# Designing a nanobody against an actinomycete cytidylyltransferase

How can one binder cover a greasy surface while satisfying the charges beside it? Our target, 2-C-methyl-D-erythritol 4-phosphate cytidylyltransferase from Actinomycetota, poses this problem where a valine-rich strand runs beside a helix bearing arginine and aspartate. Burying nonpolar groups is generally favorable, but burying a charge without a partner is costly.

The target sequence: MAGVIVGERRHPSTGRTRDGAAACHGPVRSSFVAAALGPTWAVVVAAGQGSRFGGAKQYAPLAGRRVLDWSIDAARTAAAGVVLVVPARRVGTAEPAADVVVAGGATRSASVRAGLACVPDDAGVVVVHDAARPLASAGLFGRVVDAVRAGADAAVPGVPVVDTIRRRDGRPVERDQLVAVQTPQAFRAAALRGAHVGQPEATDDATLVEAAGGRVVVVPGDPCNRKITDPADLLLAERLLSEGR

The starting nanobody: QVQLQESGGGLVQPGGSLRLSCAASGLTSKDYAMGWFRQAPGKEREFVAMIYNGFPYTDYADSVKGRFTISRDNGKNTVYLQMDSLKPEDTAVYYCAAANQYRYEKGSEELIDSWGQGTQVTVSS

Folding the sequences together gives this model.
């Protein structure tokens, strides 16, 4: 097993201070220096169905391994445990690199909920990652986890938007204020669980956390961290891996 | 060619404050993270803080969290390190550093593209 456990927890001392009023000096608010969060768990979402590949893209070969194998390995660098969410027909298939395998739901949000239900109650940080992003680096996983442990409710990687963006009415949108988001996304476990109460739907979990009042931080992403959506994406990913990306 | 010029070092009593500045020239893109490393006598150079262009995200070494604040001057290529509650253990040469912000990994000295010459900070008891 290539899983290096990221078990080194740095606790702020519980001698954490208190702050009385906002804007007032002197007294230090203690909410930011509360006790350290529990361990990190990853939910790797691989529940997508058929595509141009003649099957689910997360199972396609990539440089001698399945696409999802790359994603699990990267998640393991930052997580003490990994929940793999698969199509229902694949639940019985052995997946030794994952700690838990669970069937996904009809939607992405339902699949995340299925995975989240298998994350231990003592987990402090949950990372949600799309199995179809095999090039996400260990460094990127670490970055999103670090941002949550520093106080964010959610951390989302972003990269620059390169195309000109216009509204449907033709008015331009200033793209310098925009990012295209990726996974892995990290969450304070309680915030993610709370955001899924009532079984809401969204394209990513950060949107749900923000809607529930959580603080979302955008961190630098990786332009090479592409989502595999068609065969051309696999060819590019193969080339990037052969060049040591 | 990117050049980094530090200033603001000096001698301060324990509990005191200093503000370091780093001015960058020769930057050809907006994709640079900038920040600080430090090297105490007889020790290896270690990460202190990093700020990223266009992102609200900042990184700090655990040893300085809550005491040091990194910031950037809007419209200028200048990064600051406000150092409060200084301790004798903070005594070191402080180096400004720049890296490609999309490839940089926290704490990675080998991913730094450019270094400043260093400025001495001494906290004497």
């Amino acid at each position: 097993m290539a899983g290096v456990i990221v078990g080194e927890r740095r606790h702020p001392s519980t001698g954490r201070t208190r702050d009385g009023a906002a804007a007032c000096h002197g007294p230090v608010r203690s909410s930011f220096v509360a006790a350290a969060l529990g361990p990190t768990w990853a939910v790797v979402v691989a529940a997508g169905q058929g595509s141009r590949f003649g099957g689910a893209k997360q199972y396609a070969p990539l440089a001698g391994r399945r696409v999802l194998d790359w994603s699990i390995d990267a998640a393991r660098t930052a997580a003490a445990g990994v929940v793999l969410v698969v199509p229902a027909r694949r639940v019985g298939t052995a997946e030794p690199a994952a700690d838990v395998v669970v069937a996904g739901g009809a939607t992405r949000s339902a699949s995340v909920r299925a995975g989240l239900a298998c994350v231990p109650d003592d987990a402090g940080v949950v990372v949600v990652h799309d199995a179809a992003r095999p090039l996400a680096s260990a460094g990127l996983f670490g970055r999103v986890v670090d941002a949550v442990r520093a106080g964010a409710d959610a951390a989302v990687p972003g990269v620059p938007v390169v195309d000109t963006i216009r509204r449907r009415d033709g008015r331009p949108v200033e793209r310098d204020q925009l990012v295209a988001v990726q996974t892995p996304q990290a969450f304070r476990a309680a915030a993610l669980r709370g955001a899924h109460v009532g079984q809401p739907e969204a394209t990513d979990d950060a949107t749900l956390v923000e809607a529930a009042g959580g603080r979302v931080v955008v961190v630098p992403g990786d332009p090479c961290n592409r989502k595999i959506t068609d065969p051309a994406d696999l060819l590019l990913a193969e080339r990037l891996l052969s060049e040591g990306r | 060619q990117v050049q980094l010029q530090e200033s603001g070092g000096g001698l301060v009593q324990p509990g005191g404050s200093l503000r370091l500045s780093c001015a960058a020239s020769g930057l050809t893109s907006k994709d640079y993270a900038m920040g600080w490393f430090r090297q105490a006598p007889g020790k290896e150079r270690e990460f202190v803080a990093m700020i990223y262009n266009g992102f609200p995200y900042t990184d700090y070494a655990d040893s300085v969290k809550g005491r040091f604040t990194i910031s950037r001057d809007n419209g200028k290529n200048t990064v600051y390190l406000q150092m409060d509650s200084l301790k004798p253990e903070d005594t070191a040469v402080y180096y400004c550093a720049a890296a490609n912000q999309y490839r940089y990994e926290k704490g990675s000295e080998e991913l730094i593209d450019s270094w400043g010459q260093g400025t001495q900070v001494t906290v004497s008891s």

All structures here are models, so every effect on binding is a prediction and none is a measurement. Numbering is sequential along each chain, without an antibody scheme; residues cited with numbers above 125 are the target's, and the rest are the binder's.

The binder's CDR2 loop lies across the strand (V217 to P220) and the helix (G139 to A147), while CDR3 reaches the helix and neighboring loops. Each candidate is built from, and compared with, the best design so far, called the incumbent.

## 1. Y57N/R103E

Binder Y57 rests against target R143, A147, V219 and P220, while R103 sits near the like-charged R245. The candidate scores below the incumbent and cannot be placed reliably on the target. Reversing the charge should ease repulsion, but any benefit may be outweighed by losing the ring at 57.

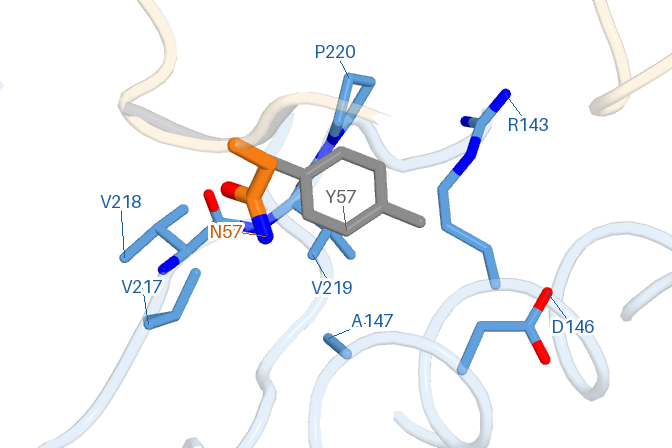
Y57N, overlaid on the earlier pose near R143, A147, V219 and P220, with the old side chain gray, the new one orange and target residues blue. Throughout, dashed lines are the polar contacts of just the one model drawn; the description keeps to bonds found in a majority of the models.

## 2. F55Y/Y57H

F55 covers target G158, V179 and V218 to P220, and Y57 spans helix and strand. Changing both is predicted to destabilize the complex, and the binding position becomes uncertain. Both replacements keep a ring but are more polar, which may suit this nonpolar surface poorly.

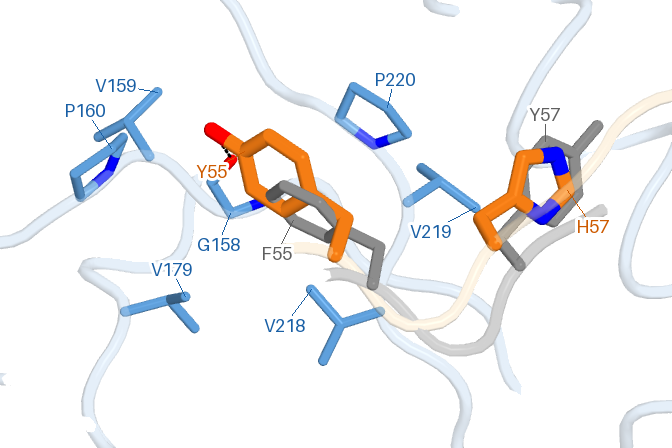
F55Y/Y57H beside target G158, V179 and V218 to P220.

## 3. Y57V/Y104N

Alongside Y57 on its helix-and-strand patch, this candidate edits Y104, whose contact with target R143 is a backbone hydrogen bond. It scores below the incumbent, with no dependable pose. Valine is hydrophobic but perhaps too short to span the patch, although the paired edit prevents firm attribution.

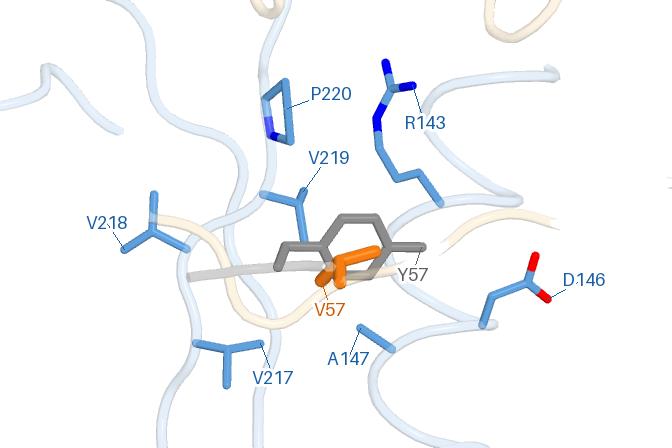
Y57V near target R143, A147, V219 and P220.

## 4. F55I/Y57P/Y104I

Here aliphatic residues replace the two rings on the target strand and the tyrosine bonded to R143. The combination is predicted to destabilize the complex, and the model finds no convincing arrangement. Hydrophobicity alone seems insufficient, and proline may also distort CDR2.

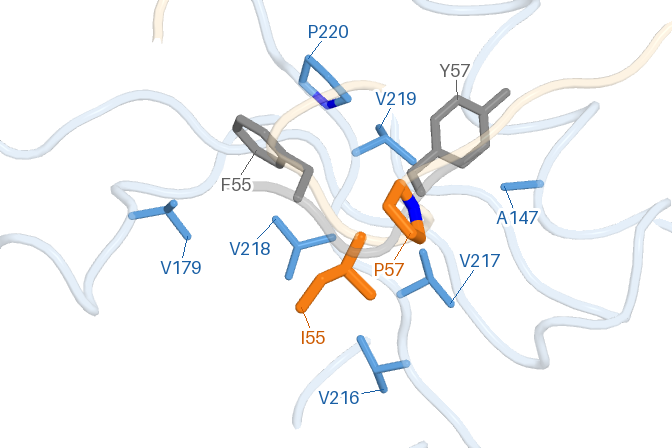
F55I/Y57P, superimposed on the earlier pose near target A147, V179 and V218 to P220.

## 5. Y57K

This edit changes only the tyrosine lying against target R143, A147, V219 and P220. The candidate scores below the incumbent, again without a trustworthy pose. Lysine removes the broad ring and brings positive charge toward R143. A need for a large, flat, mostly nonpolar side chain would explain all the results at 57 so far.

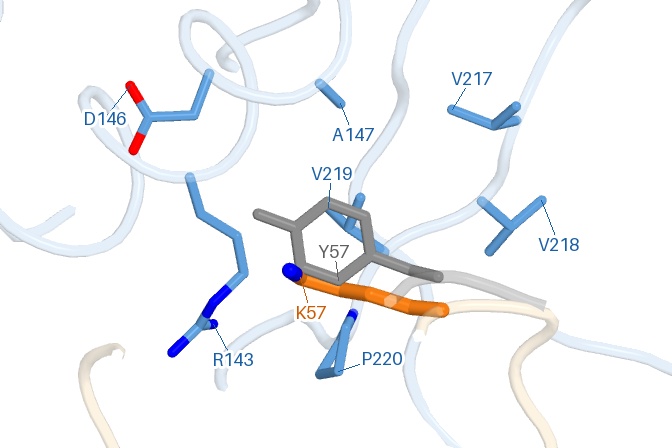
Y57K beside target R143, D146, A147 and V219.

## 6. P56D/Y104N

P56 only grazes target V218, and Y104 makes its backbone hydrogen bond to R143. This pair is predicted to stabilize the complex and becomes the incumbent.

D56 brushes R215, V217 and V218, while N104 hydrogen-bonds to S137 and rests against D222. Either edit could supply the gain. Since Y104N is tolerated here, valine becomes the likelier culprit in candidate 3.

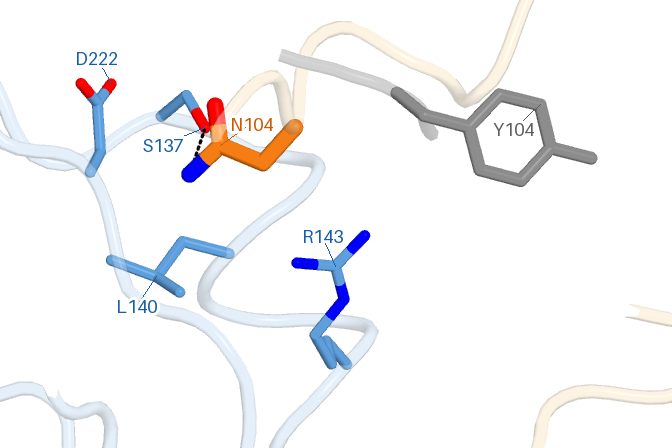
Y104N among target S137, L140, R143 and D222.

## 7. Y52L/F55Y

In the incumbent, Y52 hydrogen-bonds to target R143 and leans on both R143 and P220; F55 covers V218 to P220. The candidate scores far below the incumbent, and its placement is unreliable. Leucine cannot make that side-chain hydrogen bond, and a hydroxyl at 55 may lack a partner. Either could be costly.

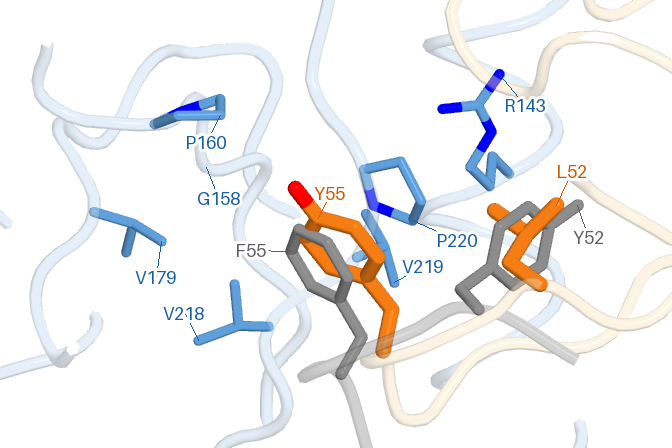
Y52L/F55Y near target R143 and V218 to P220.

## 8. Y57F/D59E

Y57 now contacts target R143, A147, V217 and V219, while D59 has no persistent partner. The edits are predicted to stabilize the complex, and both are carried forward.

F57 lies against R143, A147, V219 and P220, and E59 forms a salt bridge with R143. Phenylalanine preserves the broad ring, while glutamate's extra methylene probably brings the carboxylate within reach of the arginine.

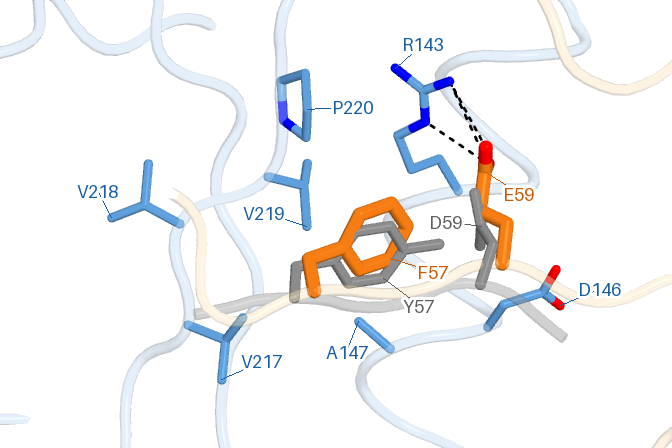
Y57F/D59E beside target R143, A147, V219 and P220.

## 9. Y52R/F55Y

Y52 hydrogen-bonds to target R143 and touches P220, with F55 still on the strand. The candidate scores far below the incumbent and yields no credible pose. Arginine, like leucine, gives up the phenol, and it may also repel R143. However, both edits at 52 come with F55Y, so we cannot divide the penalty between the positions.

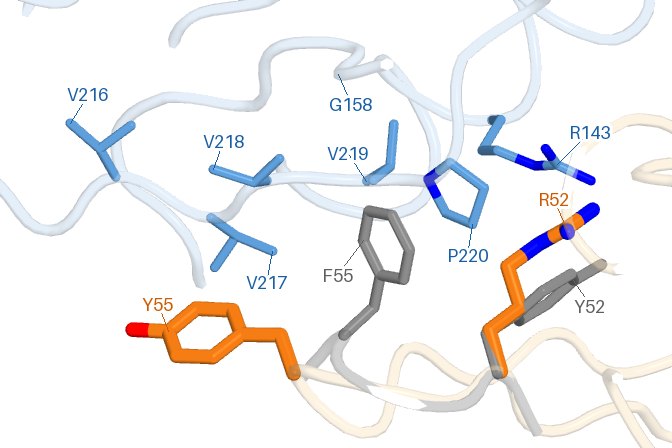
Y52R/F55Y, overlaid on the earlier pose near target R143 and V218 to P220.

## 10. N104Y

In the current model, N104 makes only glancing contact with target R143. Restoring tyrosine is predicted to stabilize the complex, giving a new incumbent that retains D56.

The backbone hydrogen bond to R143 returns, so tyrosine may help indirectly by positioning the loop. Candidate 6 may therefore owe its gain to P56D, or the preference at 104 may depend on the surrounding residues.

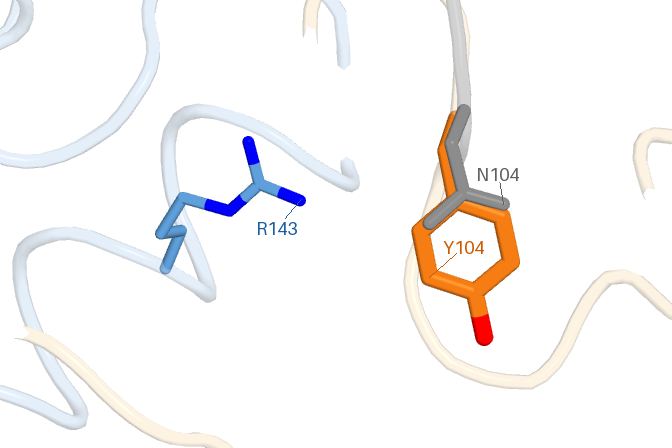
N104Y beside target R143.

## 11. L111D

L111, in CDR3, has no lasting contact with the target. The candidate scores about level with the incumbent, which stays. D111 finds no partner either, so even this sharp change in chemistry seems to matter little away from the interface.

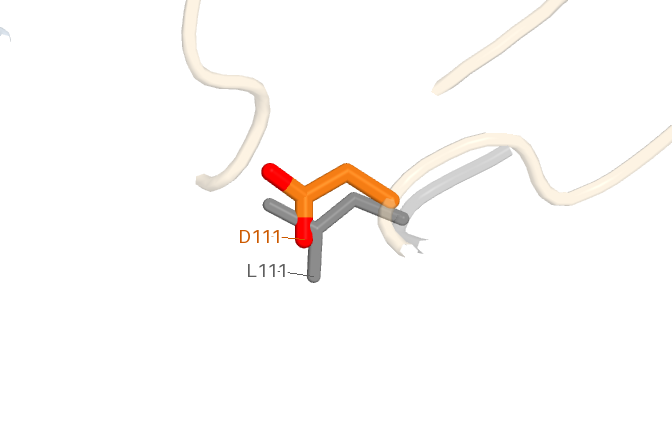
L111D, with no target residue close enough to draw.

## 12. F57Y

F57 sits against target R143, A147, V219 and P220. Adding back the hydroxyl leaves predicted stability essentially unchanged, and F57 is kept. Tyrosine touches the same residues, suggesting that the ring does the work. By inference, D59E is the likelier source of the gain in candidate 8.

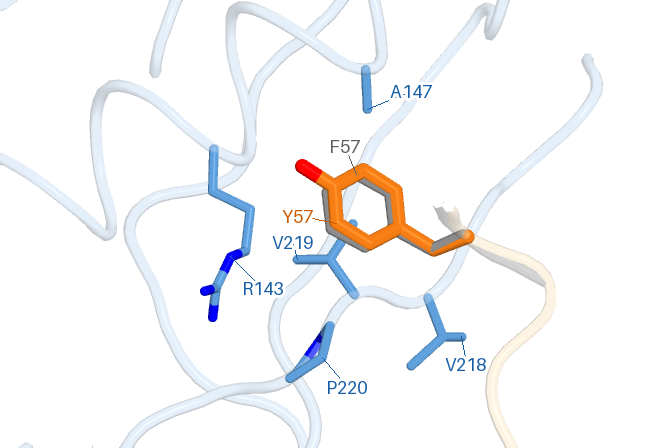
F57Y against target R143, A147, V219 and P220.

## 13. E105W/E110S/L111D

E105 skims target S137 and R143, while E110 and L111 make no sustained contact. The candidate scores above the incumbent, and all three edits are adopted.

W105 settles against G139, L140, R143 and D222; S110 and D111 remain unengaged. The indole probably covers exposed helix surface, where glycine leaves room for a large ring. L111D alone is neutral, which points toward tryptophan, although a contribution from E110S cannot be excluded.

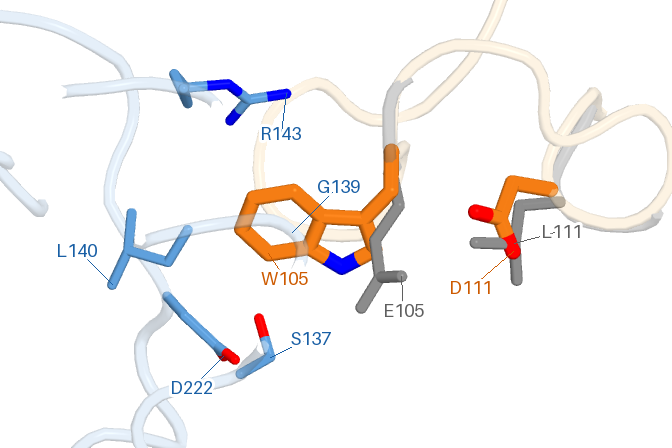
E105W/L111D, with target G139, L140, R143 and D222 drawn.

## 14. E59D/W105E

E59 forms the salt bridge with target R143, and W105 covers G139, L140, R143 and D222. Reverting both is predicted to destabilize the complex greatly.

D59 now lies near the like-charged D146, and E105 offers a hydrogen bond to S137 in place of the indole's packing. Binder Y52 also loses its hydrogen bond and packing with R143. The contacts around this arginine appear to support one another, though the two edits cannot be weighed separately.

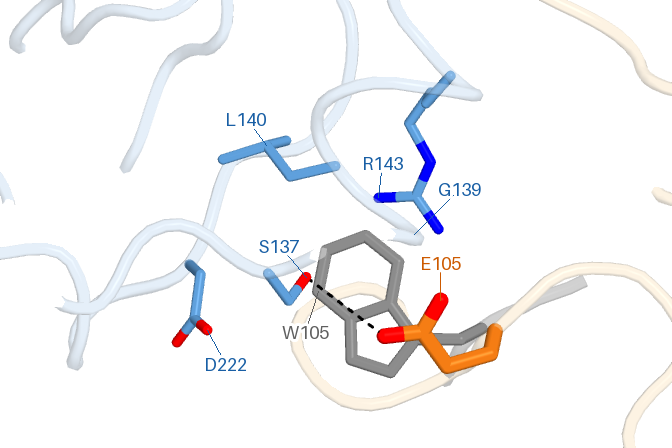
W105E near target S137, G139, L140, R143 and D222.

## 15. K106M

K106 forms a salt bridge with target D146. With methionine there, the candidate scores below the incumbent. M106 keeps no regular contact with the target. Because it is similar in length but uncharged, the lost ion pair is the likely cause.

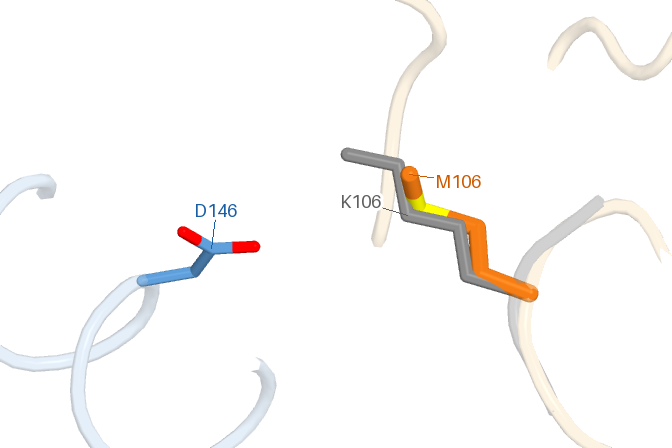
K106M beside target D146.

## What this target wants

The best design is candidate 13, which carries P56D/Y57F/D59E/E105W/E110S/L111D relative to the start. It scores far above the starting nanobody, and its interface is modeled with confidence.

The final sequence: QVQLQESGGGLVQPGGSLRLSCAASGLTSKDYAMGWFRQAPGKEREFVAMIYNGFDFTEYADSVKGRFTISRDNGKNTVYLQMDSLKPEDTAVYYCAAANQYRYWKGSESDIDSWGQGTQVTVSS

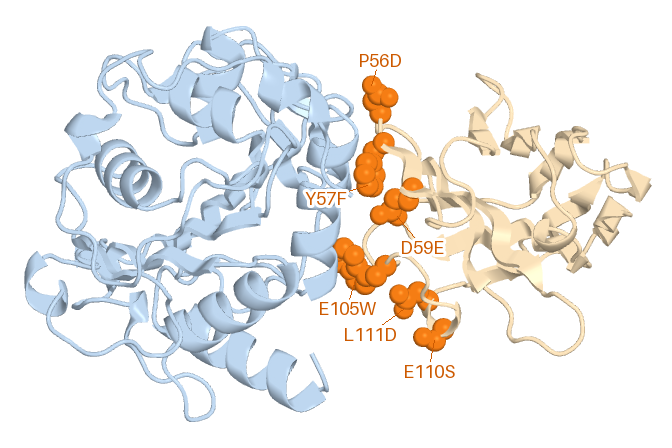
The final complex, with the target pale blue, the binder pale orange and side chains that differ from the start as orange spheres.

The predictions favor broad rings over the nonpolar surface: F55 on target V218 to P220, phenylalanine or tyrosine at 57 between helix and strand, and W105 over G139 and L140. Y102, never edited, covers P160, P220 and P223.

They also favor a partner for each charge on the helix. Target R143 receives a hydrogen bond from Y52, a salt bridge from E59 and a backbone hydrogen bond from Y104, while D146 pairs with K106.

The models disfavor smaller or charged residues at 57 and the loss of charge at 106. They also argue against replacing Y52 or F55, shortening E59 or giving up W105, although those edits are tested only in combination.